A nanobody against a Pedobacter DUF4259 protein

The target is a DUF4259 domain-containing protein from Pedobacter, with the sequence: MGAWGIKNFENDTAVDWLNDFQPEGNTAEIEEILDQVLAEKDFIDDEESFITLAFLELLAVKLNLTQTTMETNIAFPITRALIEKTIKATHKILFFENHSELRELWEESEEYTPWQDYQSFLIKILTDYLITAGPGKNMDEPLSPVDKNSAWLPPDWNKN

The starting nanobody, numbered sequentially along its chain, is: QVQLQESGGGLVQPGGSLRLSCAASGSISSKHRMGWYRQTPGNQRELVATIYSRGNLKYADSLKGRFTISRENAENTVYLQMNSLKPEDTAIYYCKYSEPSLPSGSTDYWGQGTQVTVSS

Modelled complex:
Amino acid sequence: MGAWGIKNFENDTAVDWLNDFQPEGNTAEIEEILDQVLAEKDFIDDEESFITLAFLELLAVKLNLTQTTMETNIAFPITRALIEKTIKATHKILFFENHSELRELWEESEEYTPWQDYQSFLIKILTDYLITAGPGKNMDEPLSPVDKNSAWLPPDWNKN
Amino acid sequence: QVQLQESGGGLVQPGGSLRLSCAASGSISSKHRMGWYRQTPGNQRELVATIYSRGNLKYADSLKGRFTISRENAENTVYLQMNSLKPEDTAIYYCKYSEPSLPSGSTDYWGQGTQVTVSS
Repeated sequence: MGAWGIKNFENDTAVDWLNDFQPEGNTAEIEEILDQVLAEKDFIDDEESFITLAFLELLAVKLNLTQTTMETNIAFPITRALIEKTIKATHKILFFENHSELRELWEESEEYTPWQDYQSFLIKILTDYLITAGPGKNMDEPLSPVDKNSAWLPPDWNKN
Repeated sequence: QVQLQESGGGLVQPGGSLRLSCAASGSISSKHRMGWYRQTPGNQRELVATIYSRGNLKYADSLKGRFTISRENAENTVYLQMNSLKPEDTAIYYCKYSEPSLPSGSTDYWGQGTQVTVSS
């Protein structure tokens, strides 16, 4: 692992957050962070942004859409509502002009375009998963991970 | 290292005004935010106002309009203008300096606090 990783657990804030993340089947703590990002009218601090992006990646990993080297033996219900809220918060961090401290840090690095492309990749595989799982009839129903042997698995980021 | 020097606290009557200042010195990052938090006994520190490196401002919703944060860029000094003070504004006010970074996140520095007391 290089000192400057673009993936969402390649930073100290995300790793520390994951180590302390103990949902016990309850997503209220992460949803509070997502709600703070969504409600922010002025400027989003880097910490909430690191955590939001970490959760975006965690959702993809728990649904078997991508892989991580982190331990993710953490159980919680994943719903359409949770995925959509996380994507909406992520979109705000990435694309709202002059609104995100984390984006400003990346904009000044040589890795800005790769970083943005990776986040967009995560959004796309999650969005495609929601399409493949069919239109949700209940926003709060728990969703199932894809079968790891399925022909529906998205492309691997590392193989492109 | 960053060092913070706060000033401007004290005793004031309800309806009065105070101006707090916080000067940052040492190894100052070009990408930093500064702000003010306050704390009453038995409670967690709460946000008052933050000013970001590009000039964006954030306020606690309940304080917007009465309190104004500003910055004097040449001196790395932030100010908190507090108007129409109420007894419930009585607290220790802390200056905070934060340096966001990749991949480590923010490094935070706190001032020692300055007492603001609003009492008749």

All structures and changes in binding described here are computational predictions, not laboratory measurements.

The first variant changes the binder's L to D at position 102, in CDR3. Here the replacement sharply lowers predicted binding. The leucine rests against L105 and W106 on a target helix, whereas the aspartate variant cannot be placed on the target with confidence. A charged carboxylate is probably a poor partner for these nonpolar side chains. The starting design remains the parent, the design from which the next variant is made.

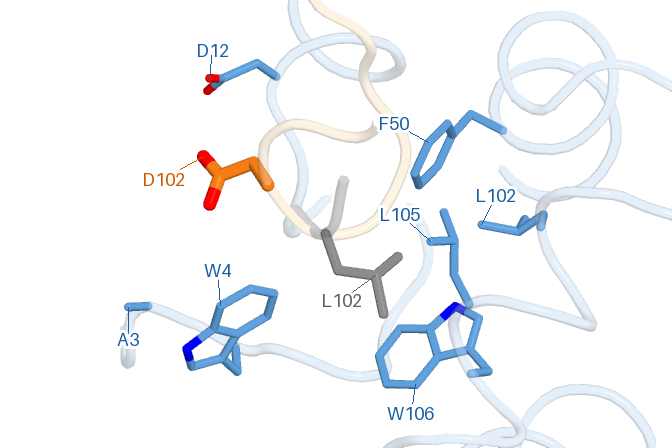
L to D at position 102, with the variant laid onto the parent's pose, the old side chain gray, the new one orange, and target residues including A3, L105 and W106 blue. Each close-up shows one of several predicted models, with close polar atoms joined by dashes; only those that persist from model to model count as bonds in the text.

With S to A at position 106, also in CDR3, the variant's predicted engagement with the target fades. The serine hydroxyl forms a hydrogen bond with target D46. Alanine lacks that group, and no reliable arrangement of the complex emerges, which suggests that this small polar contact helps to locate the loop. The serine stays.

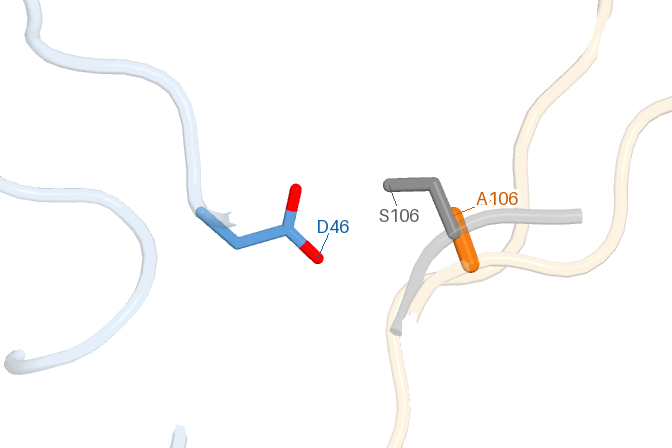
S to A at position 106, beside target D46.

Introducing P to G at position 103 is expected to raise binding to the target. The glycine gives up the proline's contact with target A3 but preserves the backbone hydrogen bond from this part of CDR3 to target D12. Elsewhere, binder R33 loses its packing and salt bridge with target D45. These losses do not explain the gain, though a more flexible backbone may let the loop settle with less strain. This variant becomes the parent.

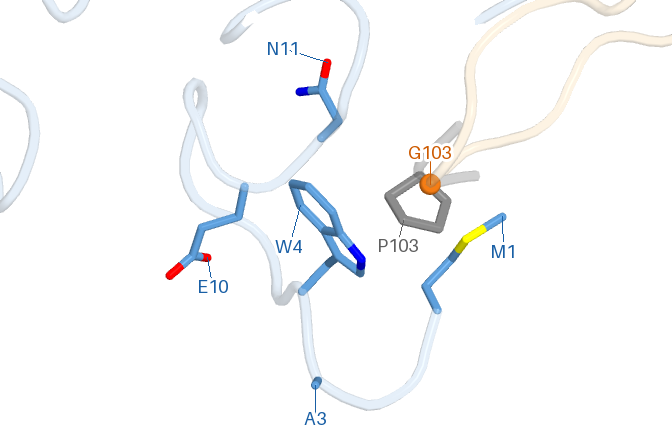
P to G at position 103, with target M1, A3, W4, E10 and N11.

When S to T at position 104 is introduced into the parent, modelled binding is left essentially unchanged. This CDR3 serine only grazes target D12, and threonine brushes D12 and T13 just as lightly. The added methyl group seems to find little to do, and it is not carried forward.

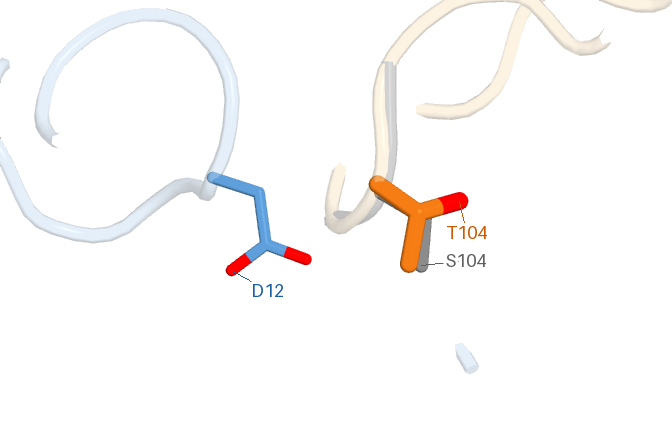
S to T at position 104, near target D12.

For the binder carrying S to V at position 101, the predicted association is on par with that of the parent. The serine, in CDR3, lies at the fringe of target M1, D46, F50 and L105, and valine remains in marginal contact with all but M1. Nearby nonpolar groups apparently offer little unless a side chain fits closely against them. The parent is retained.

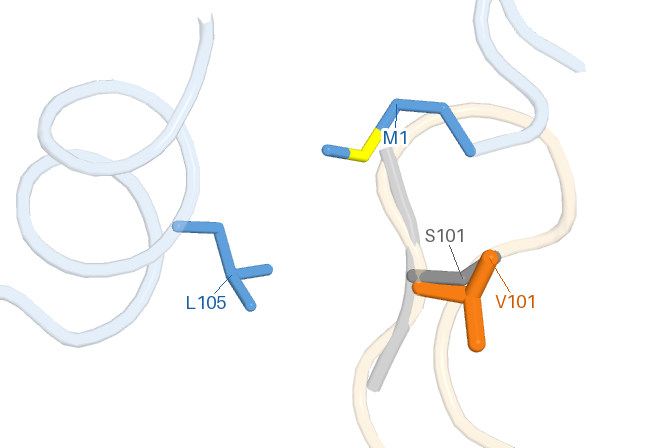
S to V at position 101, with target M1 and L105.

In CDR2, replacing R with H at position 54 lowers predicted binding. The arginine lies along target E104 and forms salt bridges with E104, E107 and E108, an acidic cluster on a helix. Histidine still packs against E104 and forms a hydrogen bond with it, but the salt bridges disappear. Being shorter and mostly uncharged, it probably cannot serve the whole cluster, and arginine is kept.

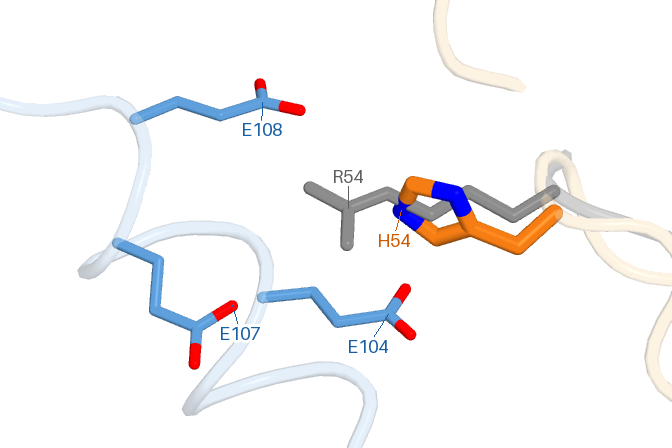
R to H at position 54, with target E104, E107 and E108.

With S to R at neighbouring position 53, the variant's modelled engagement with the target intensifies. The serine has no lasting partner on the target, while arginine reaches E104 and E108 and forms salt bridges with them. The bridge between binder R33 and target D45 also returns. The acidic helix appears able to use another long, positive side chain beside binder R54. This variant, which also carries G103, is the new parent.

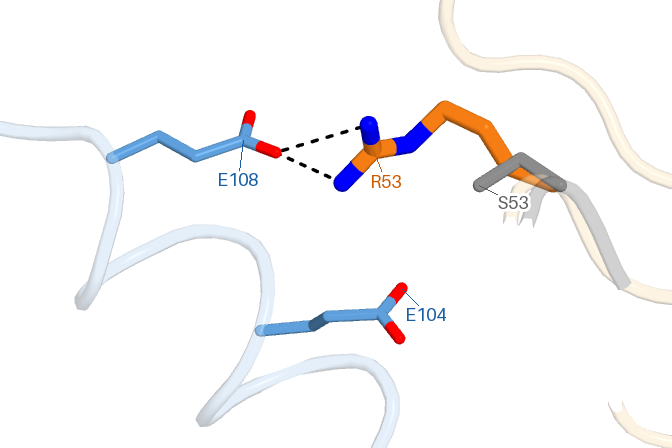
S to R at position 53, with target E104 and E108.

Introducing Y to R at position 52 is predicted to lower binding greatly. This CDR2 tyrosine fits against target F43, D45 and E101 and forms a hydrogen bond with D45. With arginine, the binder has no dependable placement. Although the surroundings are acidic, positive charge seems to be no substitute for the shape and hydrogen bonding of the phenol ring. The tyrosine stays.

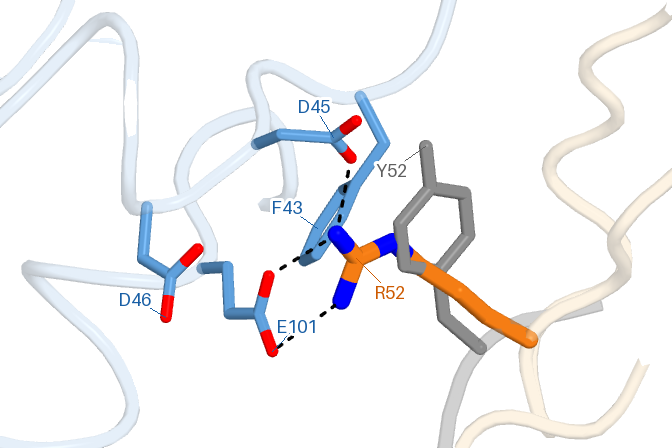
Y to R at position 52, among target F43, D45, D46 and E101.

When N to K at position 56 is introduced into the parent, computed binding is severely weakened. The asparagine, in CDR2, sits against target F43 and forms a hydrogen bond with target N98. The lysine complex is too uncertain for its contacts to be read, but the site plausibly suits a compact, neutral amide better than a long cation. The replacement is dropped.

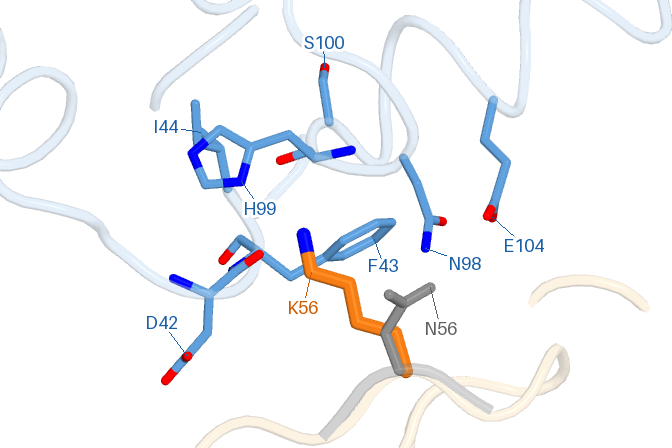
N to K at position 56, with the variant laid onto the parent's pose near target residues including F43 and N98.

For the binder carrying G to P at position 103, the predicted association is disfavored relative to the parent. The restored proline touches target N11, but the backbone hydrogen bond to target D12 is lost, as is the contact of binder L102 with target A3. Proline does make that hydrogen bond in the starting design, so the more consistent inference from both comparisons is that the loop benefits from glycine's conformational freedom. Glycine is retained.

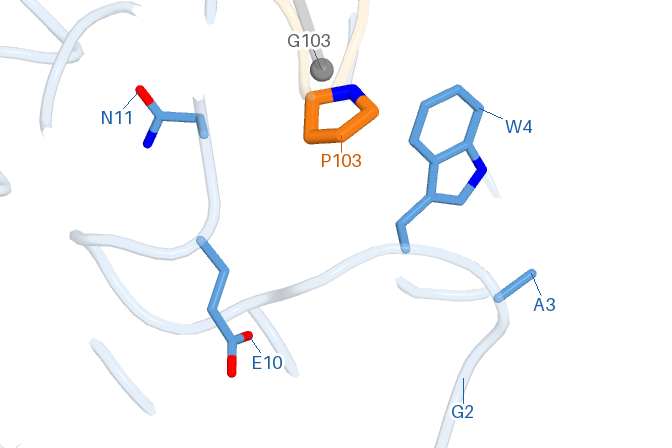
G to P at position 103, with target G2, A3, W4, E10 and N11.

The replacement of S with T at position 104 recurs, now in the parent containing R53. Here it keeps predicted binding steady. Either residue merely skims target D12 and T13, and binder P100 loses its contact with target D46 at no evident cost. The parent is unchanged.

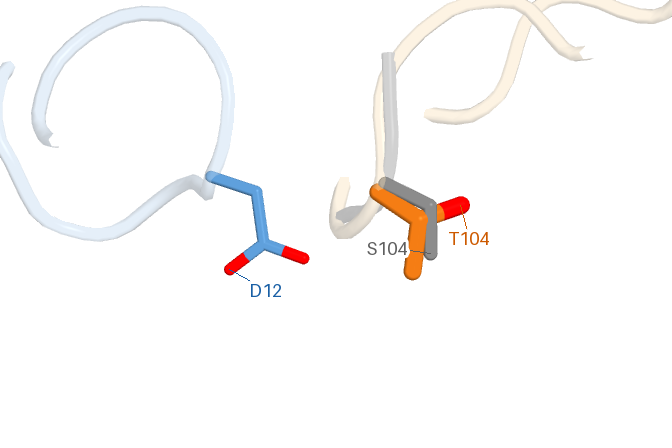
S to T at position 104, shown with target D12.

With S to E at position 104, the variant's predicted engagement remains about level. Glutamate makes only glancing contact with target D12 and none with T13, consistent with a peripheral position that tolerates even a negative charge. The salt bridges from binder R33 to target D45 and from binder R53 to target E104 drop out, so not every modelled ion pair appears essential. The replacement is not adopted.

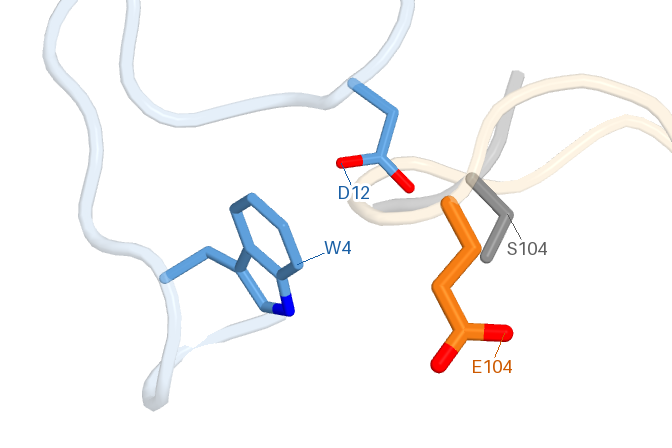
S to E at position 104, with target W4 and D12.

Introducing S to L at position 106 is expected to lower binding steeply. Leucine cannot supply the serine's hydrogen bond to target D46, and the variant yields no trustworthy complex. Alanine and leucine both remove the hydroxyl, and the larger penalty here may come from also pressing nonpolar bulk against an acidic surface. Serine again stays.

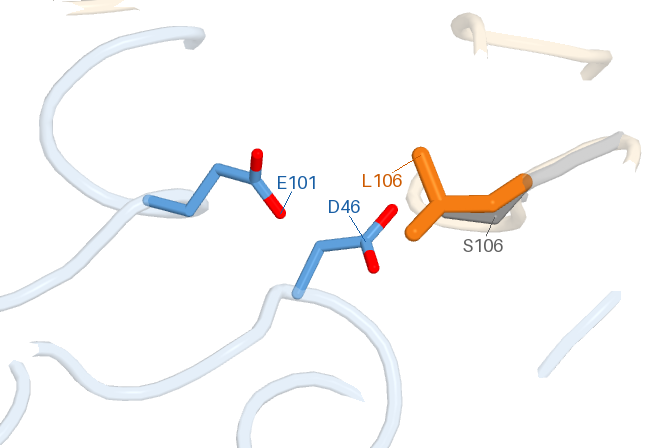
S to L at position 106, with the variant laid onto the parent's pose beside target D46 and E101.

When Y to H at position 52 is introduced into the parent, predicted binding is greatly weakened. Where tyrosine gives a defined fit against target F43, D45 and E101, histidine leaves the binder's position unresolved. Its ring is aromatic and can form hydrogen bonds, but it is probably too small to cover the same surface and reach D45. The parent stands.

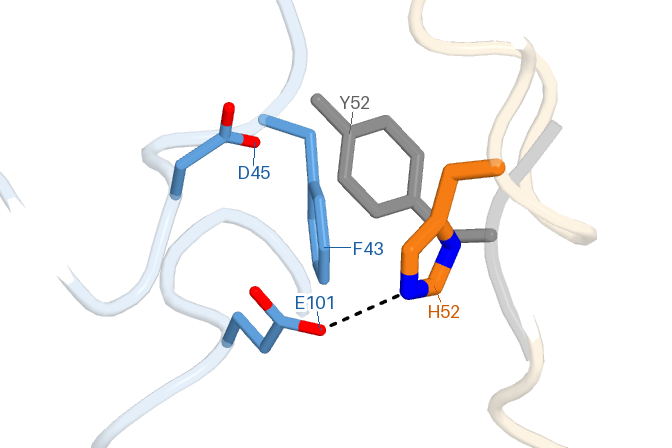
Y to H at position 52, with target F43, D45 and E101.

For the binder carrying P to I at position 100, in CDR3, the predicted association is favored over that of the parent. Proline lies against target D46 and E101, whereas isoleucine meets E101 and L105. Further along the loop, binder G103 gains a backbone hydrogen bond with target G2. The benefit may come from the nonpolar contact with L105, from releasing proline's constraint on the backbone, or from both. This variant becomes the parent, with R53 and G103 carried along.

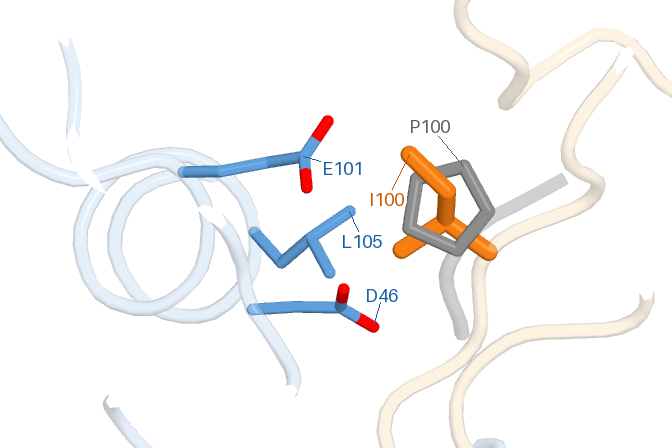
P to I at position 100, with target D46, E101 and L105.

Replacing L with I at position 102 sharply lowers predicted binding. Like leucine, isoleucine contacts target A3, L105 and W106, and it adds a backbone hydrogen bond with A3. Binder G103 exchanges its bond to target G2 for hydrogen bonding to T13, and the backbone of binder Y59 gains a bond to target D42. These contacts do not account for so large a loss, although branching closer to the backbone might disturb the loop's fit. Leucine is kept.

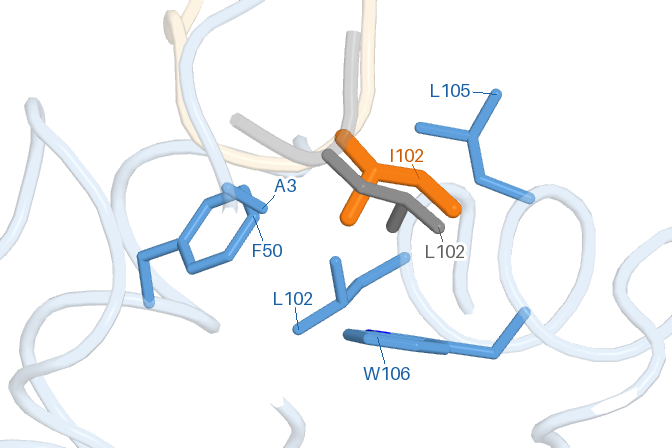
L to I at binder position 102, with target residues including A3, F50, L105 and W106.

With Y to F at position 52, the variant's modelled engagement with the target fades. Phenylalanine preserves the packing against target F43, D45 and E101 but lacks the hydroxyl that bonds to D45. The salt bridges from binder R33 to target D45 and from binder R54 to target E107 are lost too, along with the contact of binder K58 with target D42. The decline is milder than with arginine or histidine, suggesting that both the ring and the hydroxyl contribute. Tyrosine remains.

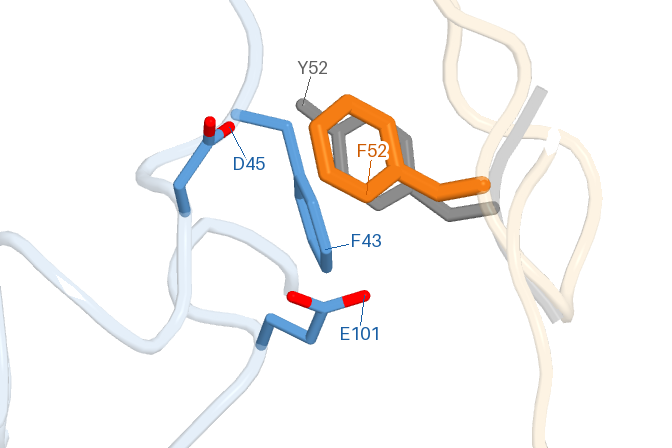
Y to F at position 52, with target F43, D45 and E101.

Introducing L to Y at position 102 is predicted to lower binding greatly. The binder adopts a different pose, in which the tyrosine meets target W17, I33, E47 and I51 instead of A3, L105 and W106. The original site may be unable to accommodate the larger ring. Taken with the aspartate and isoleucine variants, this points to a need for leucine's shape as well as its nonpolar character. The parent is retained.

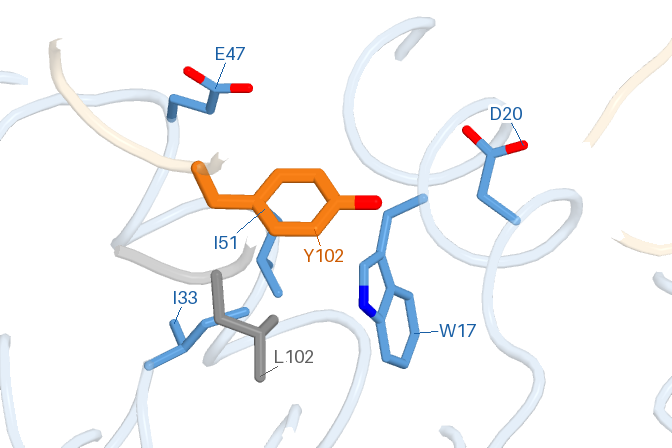
L to Y at position 102, with the parent laid onto the variant's pose among target W17, D20, I33, E47 and I51.

The best design overall combines S to R at position 53, P to I at position 100 and P to G at position 103. Its predicted binding is far better than that of the starting design, and its interface is modelled with moderate confidence. Its sequence is: QVQLQESGGGLVQPGGSLRLSCAASGSISSKHRMGWYRQTPGNQRELVATIYRRGNLKYADSLKGRFTISRENAENTVYLQMNSLKPEDTAIYYCKYSEISLGSGSTDYWGQGTQVTVSS

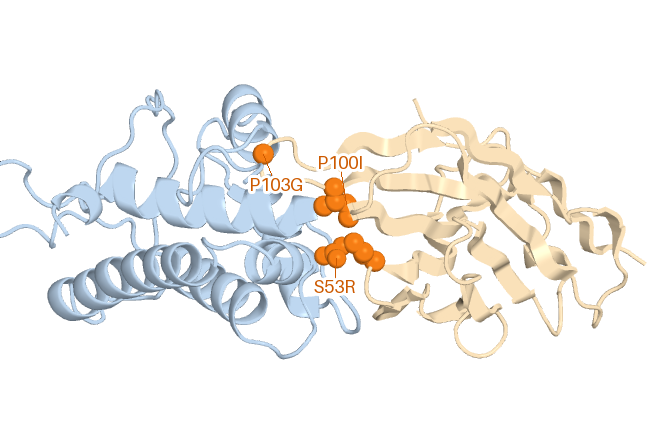
The whole final complex, with the target pale blue, the binder pale orange and the side chains that differ from the start as orange spheres.

The predictions favor a binder that meets this acidic target with well-placed positive charge. Arginines at binder positions 53 and 54 suit the helix bearing target E104, E107 and E108. Binder K31 pairs with target E108, R33 with target D45, D46 and E101, and K58 with target E40 and D45, while framework D61 and K64 pair with target K41 and D42, respectively. These supporting positions are not varied, so their importance is inferred from contacts alone.

Among the charges, the predictions favor neutral side chains of particular shapes: tyrosine at binder position 52 for target F43, D45 and E101, asparagine at 56 for target F43 and N98, and serine at 106 for target D46. The nonpolar patch around target L105 and W106 is best served, among the residues tried, by isoleucine at 100 and leucine at 102, followed by a glycine at 103 whose backbone bonds to target G2 and D12. Binder positions 101 and 104 appear tolerant.

The predictions argue against adding positive charge at binder position 52 or 56, giving it up at 54, removing the hydroxyl at 52 or 106, placing proline at 100 or 103, and exchanging the leucine at 102, even for its isomer.